# Antibody replacements against a Nitrospirota plasmid stabilization protein

Target, a plasmid stabilization protein from unclassified Nitrospirota (residues unprefixed): MGGLSPYRLTYSQVCRSLIKKLHSKIKPALKNEIERLSATPFLGKPLIEEFEGFHSLPYRRYRIIYRVNNQEKVVEIHFVGHRKDFYEDFRKLLKGGFK

Starting antibody Fv (heavy chain H:, light chain L:, each numbered sequentially): VH: DVQLQESGPSLVKPSQTLSLTCSVTGDSISNGMWSWIRKFPGNRLEYMGYVLGLTLITYNPSLKSRISITRDTSKNQYYLDLNSVTTEDTATYYCANGPGYYWGQGTLVTVSA VL: DIVLTQSPATLSVTPGNSVSLSCRASQSVGNALHWYQQKSHESPRLLIKAASTLMSGIPSRFSGSGSGTDFTLSINSVETEDFGMYFCQQTNYSPATFGGGTKLEIK

Predicted starting complex, target first:
Amino acid sequence: MGGLSPYRLTYSQVCRSLIKKLHSKIKPALKNEIERLSATPFLGKPLIEEFEGFHSLPYRRYRIIYRVNNQEKVVEIHFVGHRKDFYEDFRKLLKGGFK
Amino acid sequence: DVQLQESGPSLVKPSQTLSLTCSVTGDSISNGMWSWIRKFPGNRLEYMGYVLGLTLITYNPSLKSRISITRDTSKNQYYLDLNSVTTEDTATYYCANGPGYYWGQGTLVTVSA
Amino acid sequence: DIVLTQSPATLSVTPGNSVSLSCRASQSVGNALHWYQQKSHESPRLLIKAASTLMSGIPSRFSGSGSGTDFTLSINSVETEDFGMYFCQQTNYSPATFGGGTKLEIK
Repeated sequence: MGGLSPYRLTYSQVCRSLIKKLHSKIKPALKNEIERLSATPFLGKPLIEEFEGFHSLPYRRYRIIYRVNNQEKVVEIHFVGHRKDFYEDFRKLLKGGFK
Repeated sequence: DVQLQESGPSLVKPSQTLSLTCSVTGDSISNGMWSWIRKFPGNRLEYMGYVLGLTLITYNPSLKSRISITRDTSKNQYYLDLNSVTTEDTATYYCANGPGYYWGQGTLVTVSA
Repeated sequence: DIVLTQSPATLSVTPGNSVSLSCRASQSVGNALHWYQQKSHESPRLLIKAASTLMSGIPSRFSGSGSGTDFTLSINSVETEDFGMYFCQQTNYSPATFGGGTKLEIK
């Protein structure tokens, strides 16, 4: 990558589990969309309020919540959820009550 | 209305651990983001880290080996521990909601022999 | 890390005049740039979030503009209560970072 420093990707344990449960036809395409963040970390939209500093990347009916760690050059993938519910489900996860 | 109040010692010796408490009223610390921010002499601000909800804790990587943020929901308090302090850690320490939506009044901690 | 450069470092103004304070980011922060005021012996107070959203209770003489790397805080008709320090903060990248501040003082 000539003029850009690509970011490494990390996945939270919960996010890895959620992706693993996806349908086999969805999983590769969703992972490919996430991998675009390595070169273009701000494809997603910023979140607000209590999630200030996180971003949401859309893929079909899914939303991927992530954060860009500039000092470590990492895009941290924290959550994947359905677009209707991902905000509340991430809130529940952070309180220890998801699922 | 959310209120935050820092407490702890105002003087800490080099090599010791700086320990502060933030007491929160008006909301549960299980809701949202709760941060530590410090202001050095000369007006430089540094975002130290936060707890988000009950389970996500994040530190500024520049402090990662020395900082610990914990909480106690039954007391509605969260805490800062900064290990192995030097005189360069002398600052006013603030607790804050979110990235800085509401701030405590701040507490000056001096690190001196 | 994302460096925010505020200029000028000190701005002397006669009450009634208007001023603009600059914040420049070393990389694009989108609109995730916030402005704080800190008066003597007080805690910082959020004035503007997300580049241009004025917080409830903040006088309308304050406004913010910009996106990406260049941001401006404007104060129309400065009042004596406005003197103090002004800081910008970006939250687009972790860790969040602050600018070095602009001191607004009476001329």

All structures and binding outcomes here are computed predictions, not measurements.

## The heavy-chain loops and their neighbors

The first candidate is H:Leu52Ile, at a CDR-H2 leucine resting against Phe51, Phe54 and Leu94. When it enters the starting design, predicted binding is greatly weakened. The complex cannot be placed reliably; branching nearer the backbone may fit poorly here. The starting design remains the current lead.

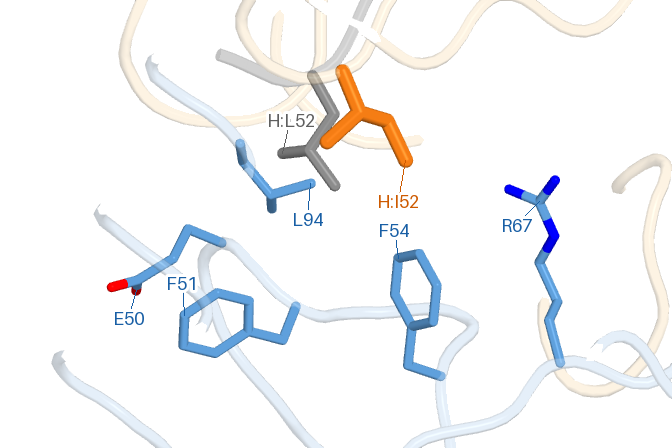
H:Leu52Ile near Phe51, Phe54 and Leu94, with the old side chain gray, the new orange and target residues blue. Only one of the repeated predictions is pictured each time, with dashes for its possible hydrogen bonds; some don't hold up in repeat predictions, and the text doesn't count them.

H:Gly53Tyr replaces a glycine that only grazes Leu94. Modelled with the target, this variant seems a stronger binder and becomes the current lead. The tyrosine hydrogen-bonds to Glu50 and Arg91 and lies against Phe51, Leu94 and Lys95. Its ring and hydroxyl probably suit this mixed nonpolar and charged patch.

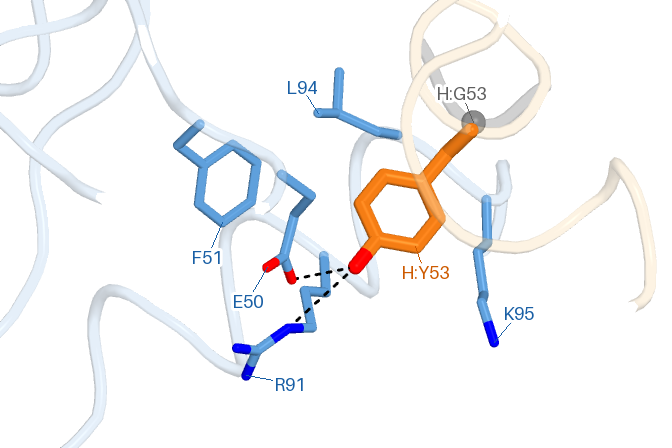
H:Gly53Tyr among Glu50, Phe51, Arg91, Leu94 and Lys95.

Next come H:Thr55Arg, H:Thr58Ile and L:Asn92Phe, whose original side chains hydrogen-bond to the Leu94 backbone, Arg67 and His55, respectively. Per the model, the trio probably impairs recognition. Contacts extend to Lys95, Gly96 and Pro46, but both threonine side-chain bonds vanish, as does the H:Tyr50 bond to Arg67. These losses may outweigh the gains.

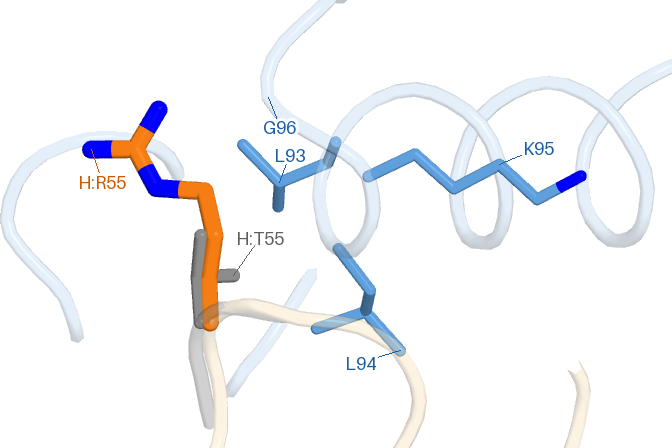
H:Thr55Arg beside Leu94, Lys95 and Gly96.

H:Tyr50Phe and H:Thr58Pro replace two hydrogen-bond partners of Arg67, while H:Tyr101Arg replaces a CDR-H3 residue brushing Glu49 and Glu52. Together they make predicted binding much weaker. No dependable pose emerges, so lost hydroxyls or proline strain are only possible explanations.

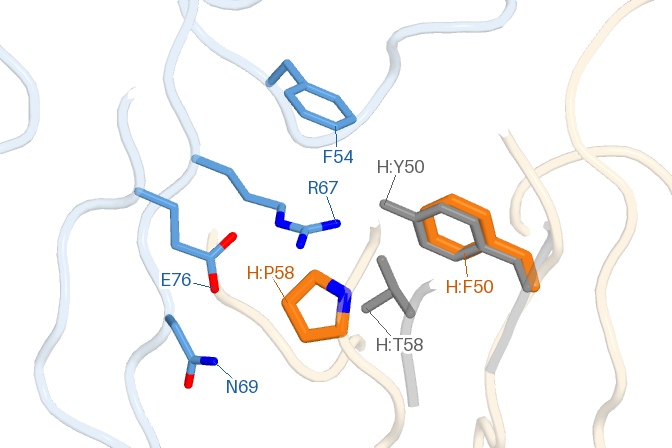
H:Thr58Pro and H:Tyr50Phe laid onto the earlier design's pose, near Phe54 and Arg67.

H:Met33Lys changes a CDR-H1 methionine in faint contact with Glu50 and Glu52. Here computed binding gets better, and the replacement is kept. The lysine hydrogen-bonds to the Glu52 backbone, while H:Pro99 and H:Tyr101 gain contacts with Glu49. A positive charge plausibly suits this acidic loop, although no salt bridge from the lysine appears.

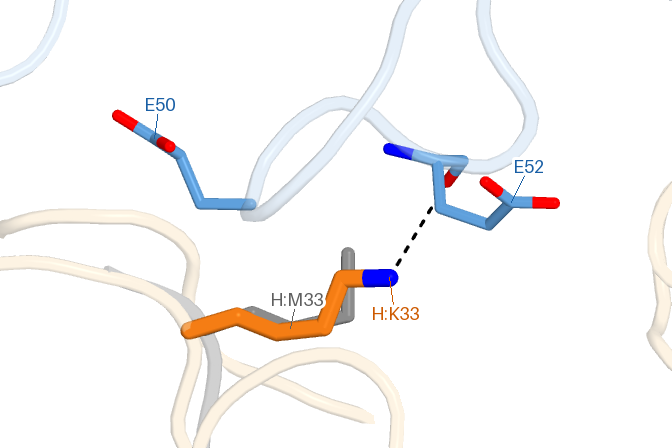
H:Met33Lys beside Glu50 and Glu52.

H:Tyr50Phe returns with H:Leu52Tyr and H:Pro99Arg. In the current lead, the tyrosine bonds to Arg67, the leucine meets Glu50, Phe51, Phe54 and Leu94, and the proline meets Glu49 and Glu52. With all three introduced, predicted binding falls sharply. H:Tyr52 bonds to the target backbone and H:Arg99 pairs with Glu49, but H:Phe50 cannot bond to Arg67, and H:Tyr53 loses its Arg91 bond and some packing. The larger residue at H:52 may crowd its neighbor.

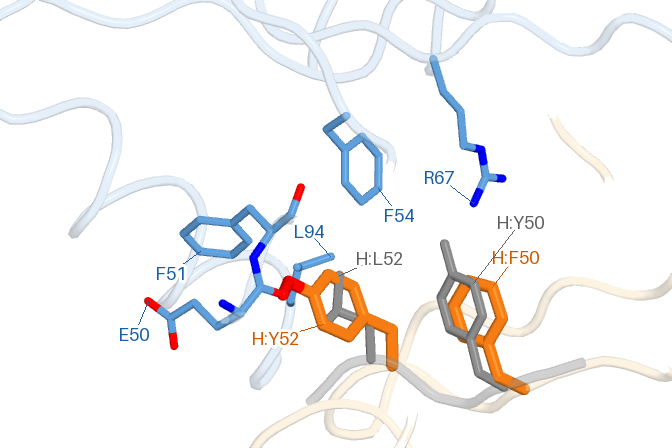
H:Leu52Tyr and H:Tyr50Phe near Glu50, Phe51, Arg67 and Leu94.

## CDR-H1 and the light-chain patch at Phe42

H:Ser30Asn, L:Tyr93Trp and L:Pro95Gly come together. The serine skims Lys95, the CDR-L3 tyrosine rests on Phe42, Val68 and Asn70, and the proline skims Gln71. The modelled variant seems a weaker binder. Tryptophan keeps the tyrosine's partners, but the other two positions disengage and L:Ser94 loses its backbone bond to Asn70. Glycine may loosen the loop, though its effect is not isolated.

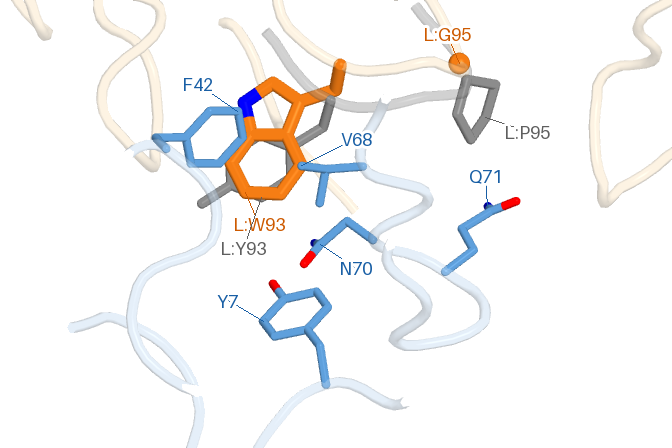
L:Tyr93Trp and L:Pro95Gly near Phe42, Val68, Asn70 and Gln71.

H:Asn31His replaces an asparagine hydrogen-bonded to Lys95. Per the model, recognition probably stays intact, and the current lead is unchanged. Histidine only brushes Lys95, suggesting that this bond contributes little.

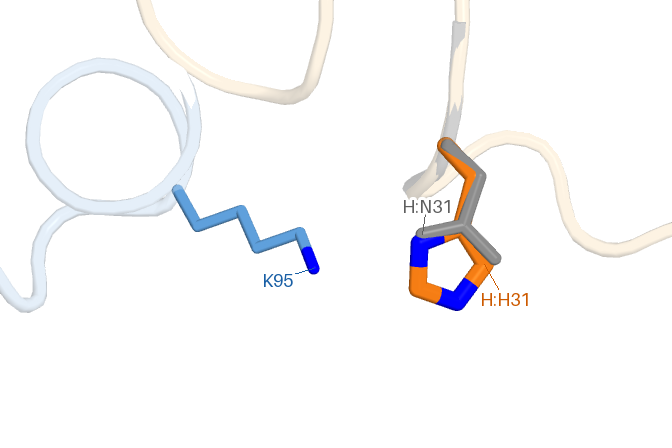
H:Asn31His beside Lys95.

The next candidate combines H:Ser30Thr, at the fringe of Lys95, L:Asn31Ile, at a site without lasting target contact, and L:Tyr93Phe, against Phe42, Val68 and Asn70. The set makes predicted binding stronger, and all three are carried forward. Phenylalanine keeps the same partners, the other two make no stable contact, and H:Asn31 loses its Lys95 bond. These contacts do not explain the gain.

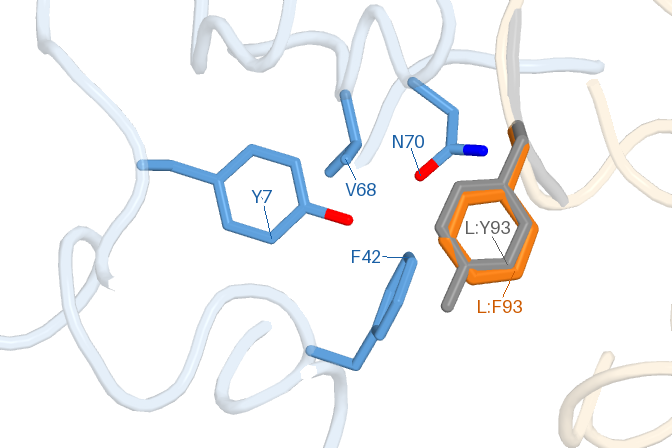
L:Tyr93Phe among Tyr7, Phe42, Val68 and Asn70.

## Hydrogen bonds at Leu94, Arg67 and His55

H:Thr55Arg now comes alone, replacing a threonine that leans on Leu94 and bonds to its backbone through both main chain and hydroxyl. In this case, computed binding gets worse. Arginine keeps the main-chain bond and reaches Gly96, which apparently cannot make up for the missing hydroxyl bond.

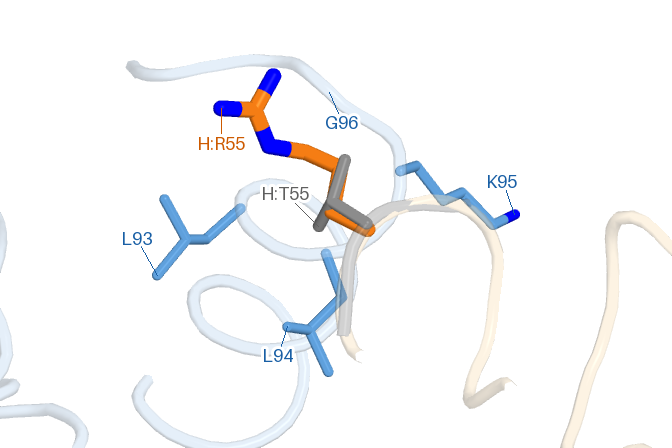
H:Thr55Arg near Leu93, Leu94, Lys95 and Gly96.

H:Thr58Glu replaces a threonine that touches and hydrogen-bonds to Arg67. When it enters the current lead, predicted binding is weakened. Glutamate forms a salt bridge with Arg67 but also sits near Glu76, where repulsion may outweigh that attraction.

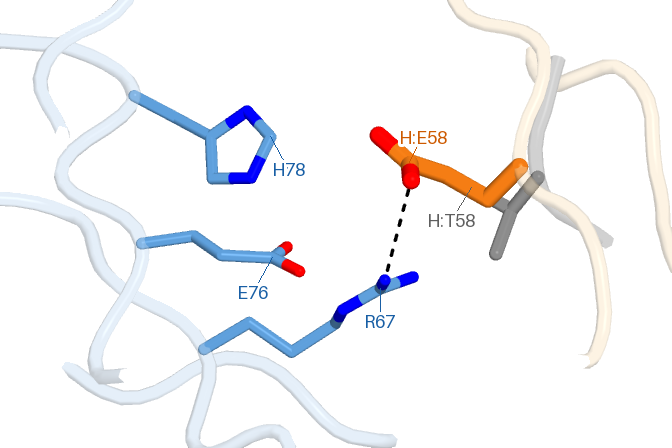
H:Thr58Glu near Arg67, Glu76 and His78.

H:Thr58Glu, again facing Arg67, is joined by L:Gly30Ser and L:Ser94Thr. The glycine has no regular partner; the serine touches Arg67 and pairs backbones with Val68 and Asn70. In the modelled complex, this variant appears to bind less well. L:Thr94 adds an Arg67 bond and contact with Asn69, but the likely repulsion between H:Glu58 and Glu76 persists.

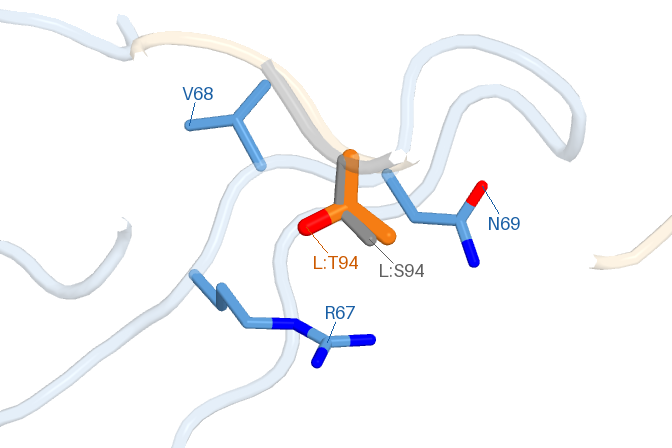
L:Ser94Thr beside Arg67, Val68 and Asn69.

L:Asn92Ser shortens a CDR-L3 residue that touches Phe42 and hydrogen-bonds to His55. The model suggests that this impairs recognition. Serine still meets Phe42 but loses the His55 bond, probably for lack of reach.

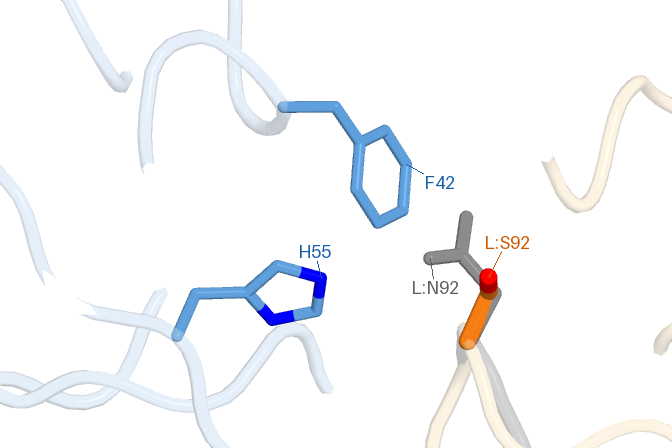
L:Asn92Ser beside Phe42 and His55.

## The Leu94–Lys95 helix and the acidic loop

H:Asn31Tyr replaces an asparagine that now only grazes Lys95. It makes computed binding weaker. The ring settles against Lys95, but H:Pro99 loses contact with Glu52. Since histidine is tolerated, the larger tyrosine may be shifting the interface.

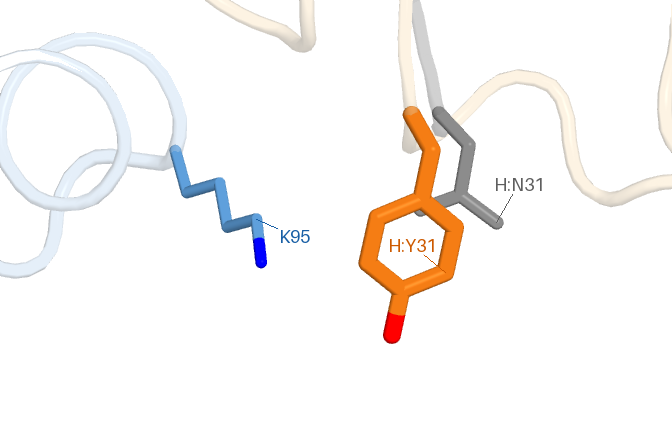
H:Asn31Tyr beside Lys95.

L:Gly30Ser and L:Ser94Thr return with L:Ala96Tyr. Of the original residues, only the serine consistently engages the target, at Arg67, Val68 and Asn70. For this combination, predicted binding gets worse. L:Thr94 bonds to Arg67 and L:Tyr96 to the Glu52 backbone, yet heavy-chain contacts with Arg67, Glu72 and Glu49 are lost. Added bulk may displace the heavy chain.

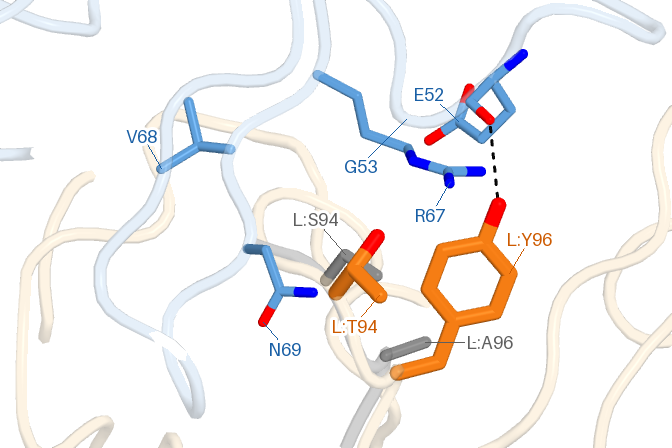
L:Ser94Thr and L:Ala96Tyr near Glu52, Arg67 and Val68.

L:Ala96Tyr alone enlarges that alanine, which has no stable target partner. When it enters the current lead, modelled binding is weakened. The tyrosine again bonds to the Glu52 backbone, but H:Pro99 leaves Glu49 and Glu52, and H:Tyr101 switches its bond from Glu49 to Glu52. The ring probably disturbs how CDR-H3 sits on the acidic loop.

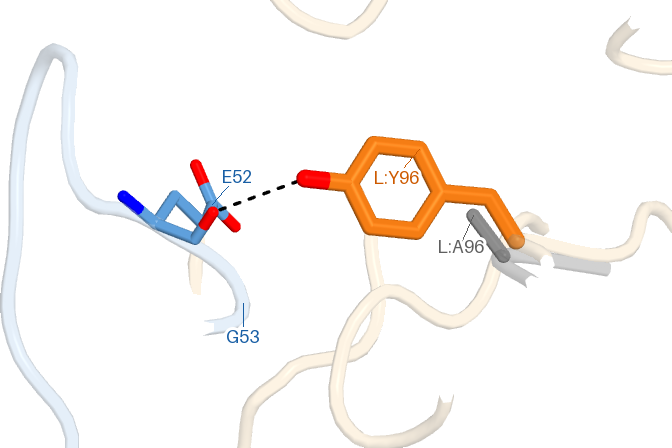
L:Ala96Tyr beside Glu52 and Gly53.

H:Thr55Ser removes a methyl group from the threonine that rests on and bonds to Leu94. Per the model, recognition probably suffers. Serine preserves the hydrogen bonds but loses the packing against Leu94. Taken with the arginine result, this suggests that both methyl and hydroxyl matter.

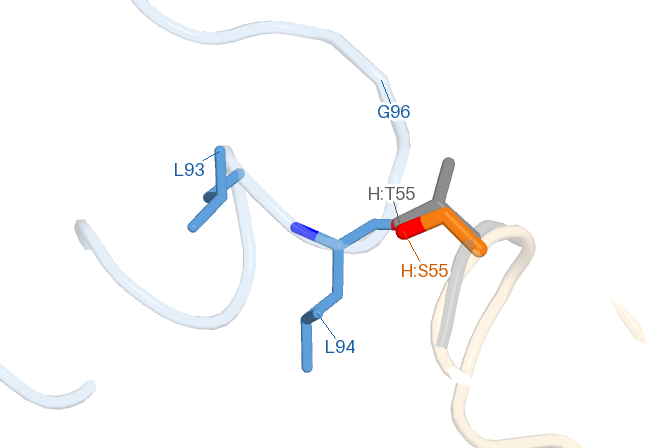
H:Thr55Ser near Leu93, Leu94 and Gly96.

## The whole interface

The best design carries H:Ser30Thr, H:Met33Lys, H:Gly53Tyr, L:Asn31Ile and L:Tyr93Phe. It is predicted to bind far better than the start, with a confidently modelled interface.

Final sequence: VH: DVQLQESGPSLVKPSQTLSLTCSVTGDSITNGKWSWIRKFPGNRLEYMGYVLYLTLITYNPSLKSRISITRDTSKNQYYLDLNSVTTEDTATYYCANGPGYYWGQGTLVTVSA VL: DIVLTQSPATLSVTPGNSVSLSCRASQSVGIALHWYQQKSHESPRLLIKAASTLMSGIPSRFSGSGSGTDFTLSINSVETEDFGMYFCQQTNFSPATFGGGTKLEIK

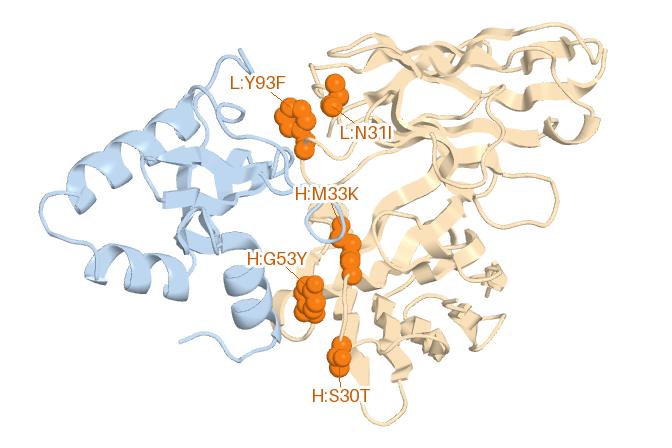
The final complex, with the target pale blue, the binder pale orange and changed side chains as orange spheres.

The predictions favor a CDR-H2 fitted closely to Phe51 and Leu94: leucine at H:52, tyrosine at H:53 to link Glu50 and Arg91, and threonine at H:55. At Arg67, they favor keeping the neutral hydroxyls of H:Thr58 and H:Tyr50, though the latter is only ever changed in combination.

The acidic loop appears to suit lysine at H:33, with H:Pro99 and H:Tyr101 undisturbed. In CDR-L3, the favored arrangement has asparagine at L:92 reaching His55, an aromatic ring at L:93 against Phe42, and the L:Ser94 backbone paired with Val68 and Asn70.

The predictions argue against isoleucine at H:52, negative charge at H:58 near Glu76, and tyrosine's bulk at H:31 or L:96. A new hydrogen bond or salt bridge often fails to improve predicted binding when it comes at the cost of existing contacts.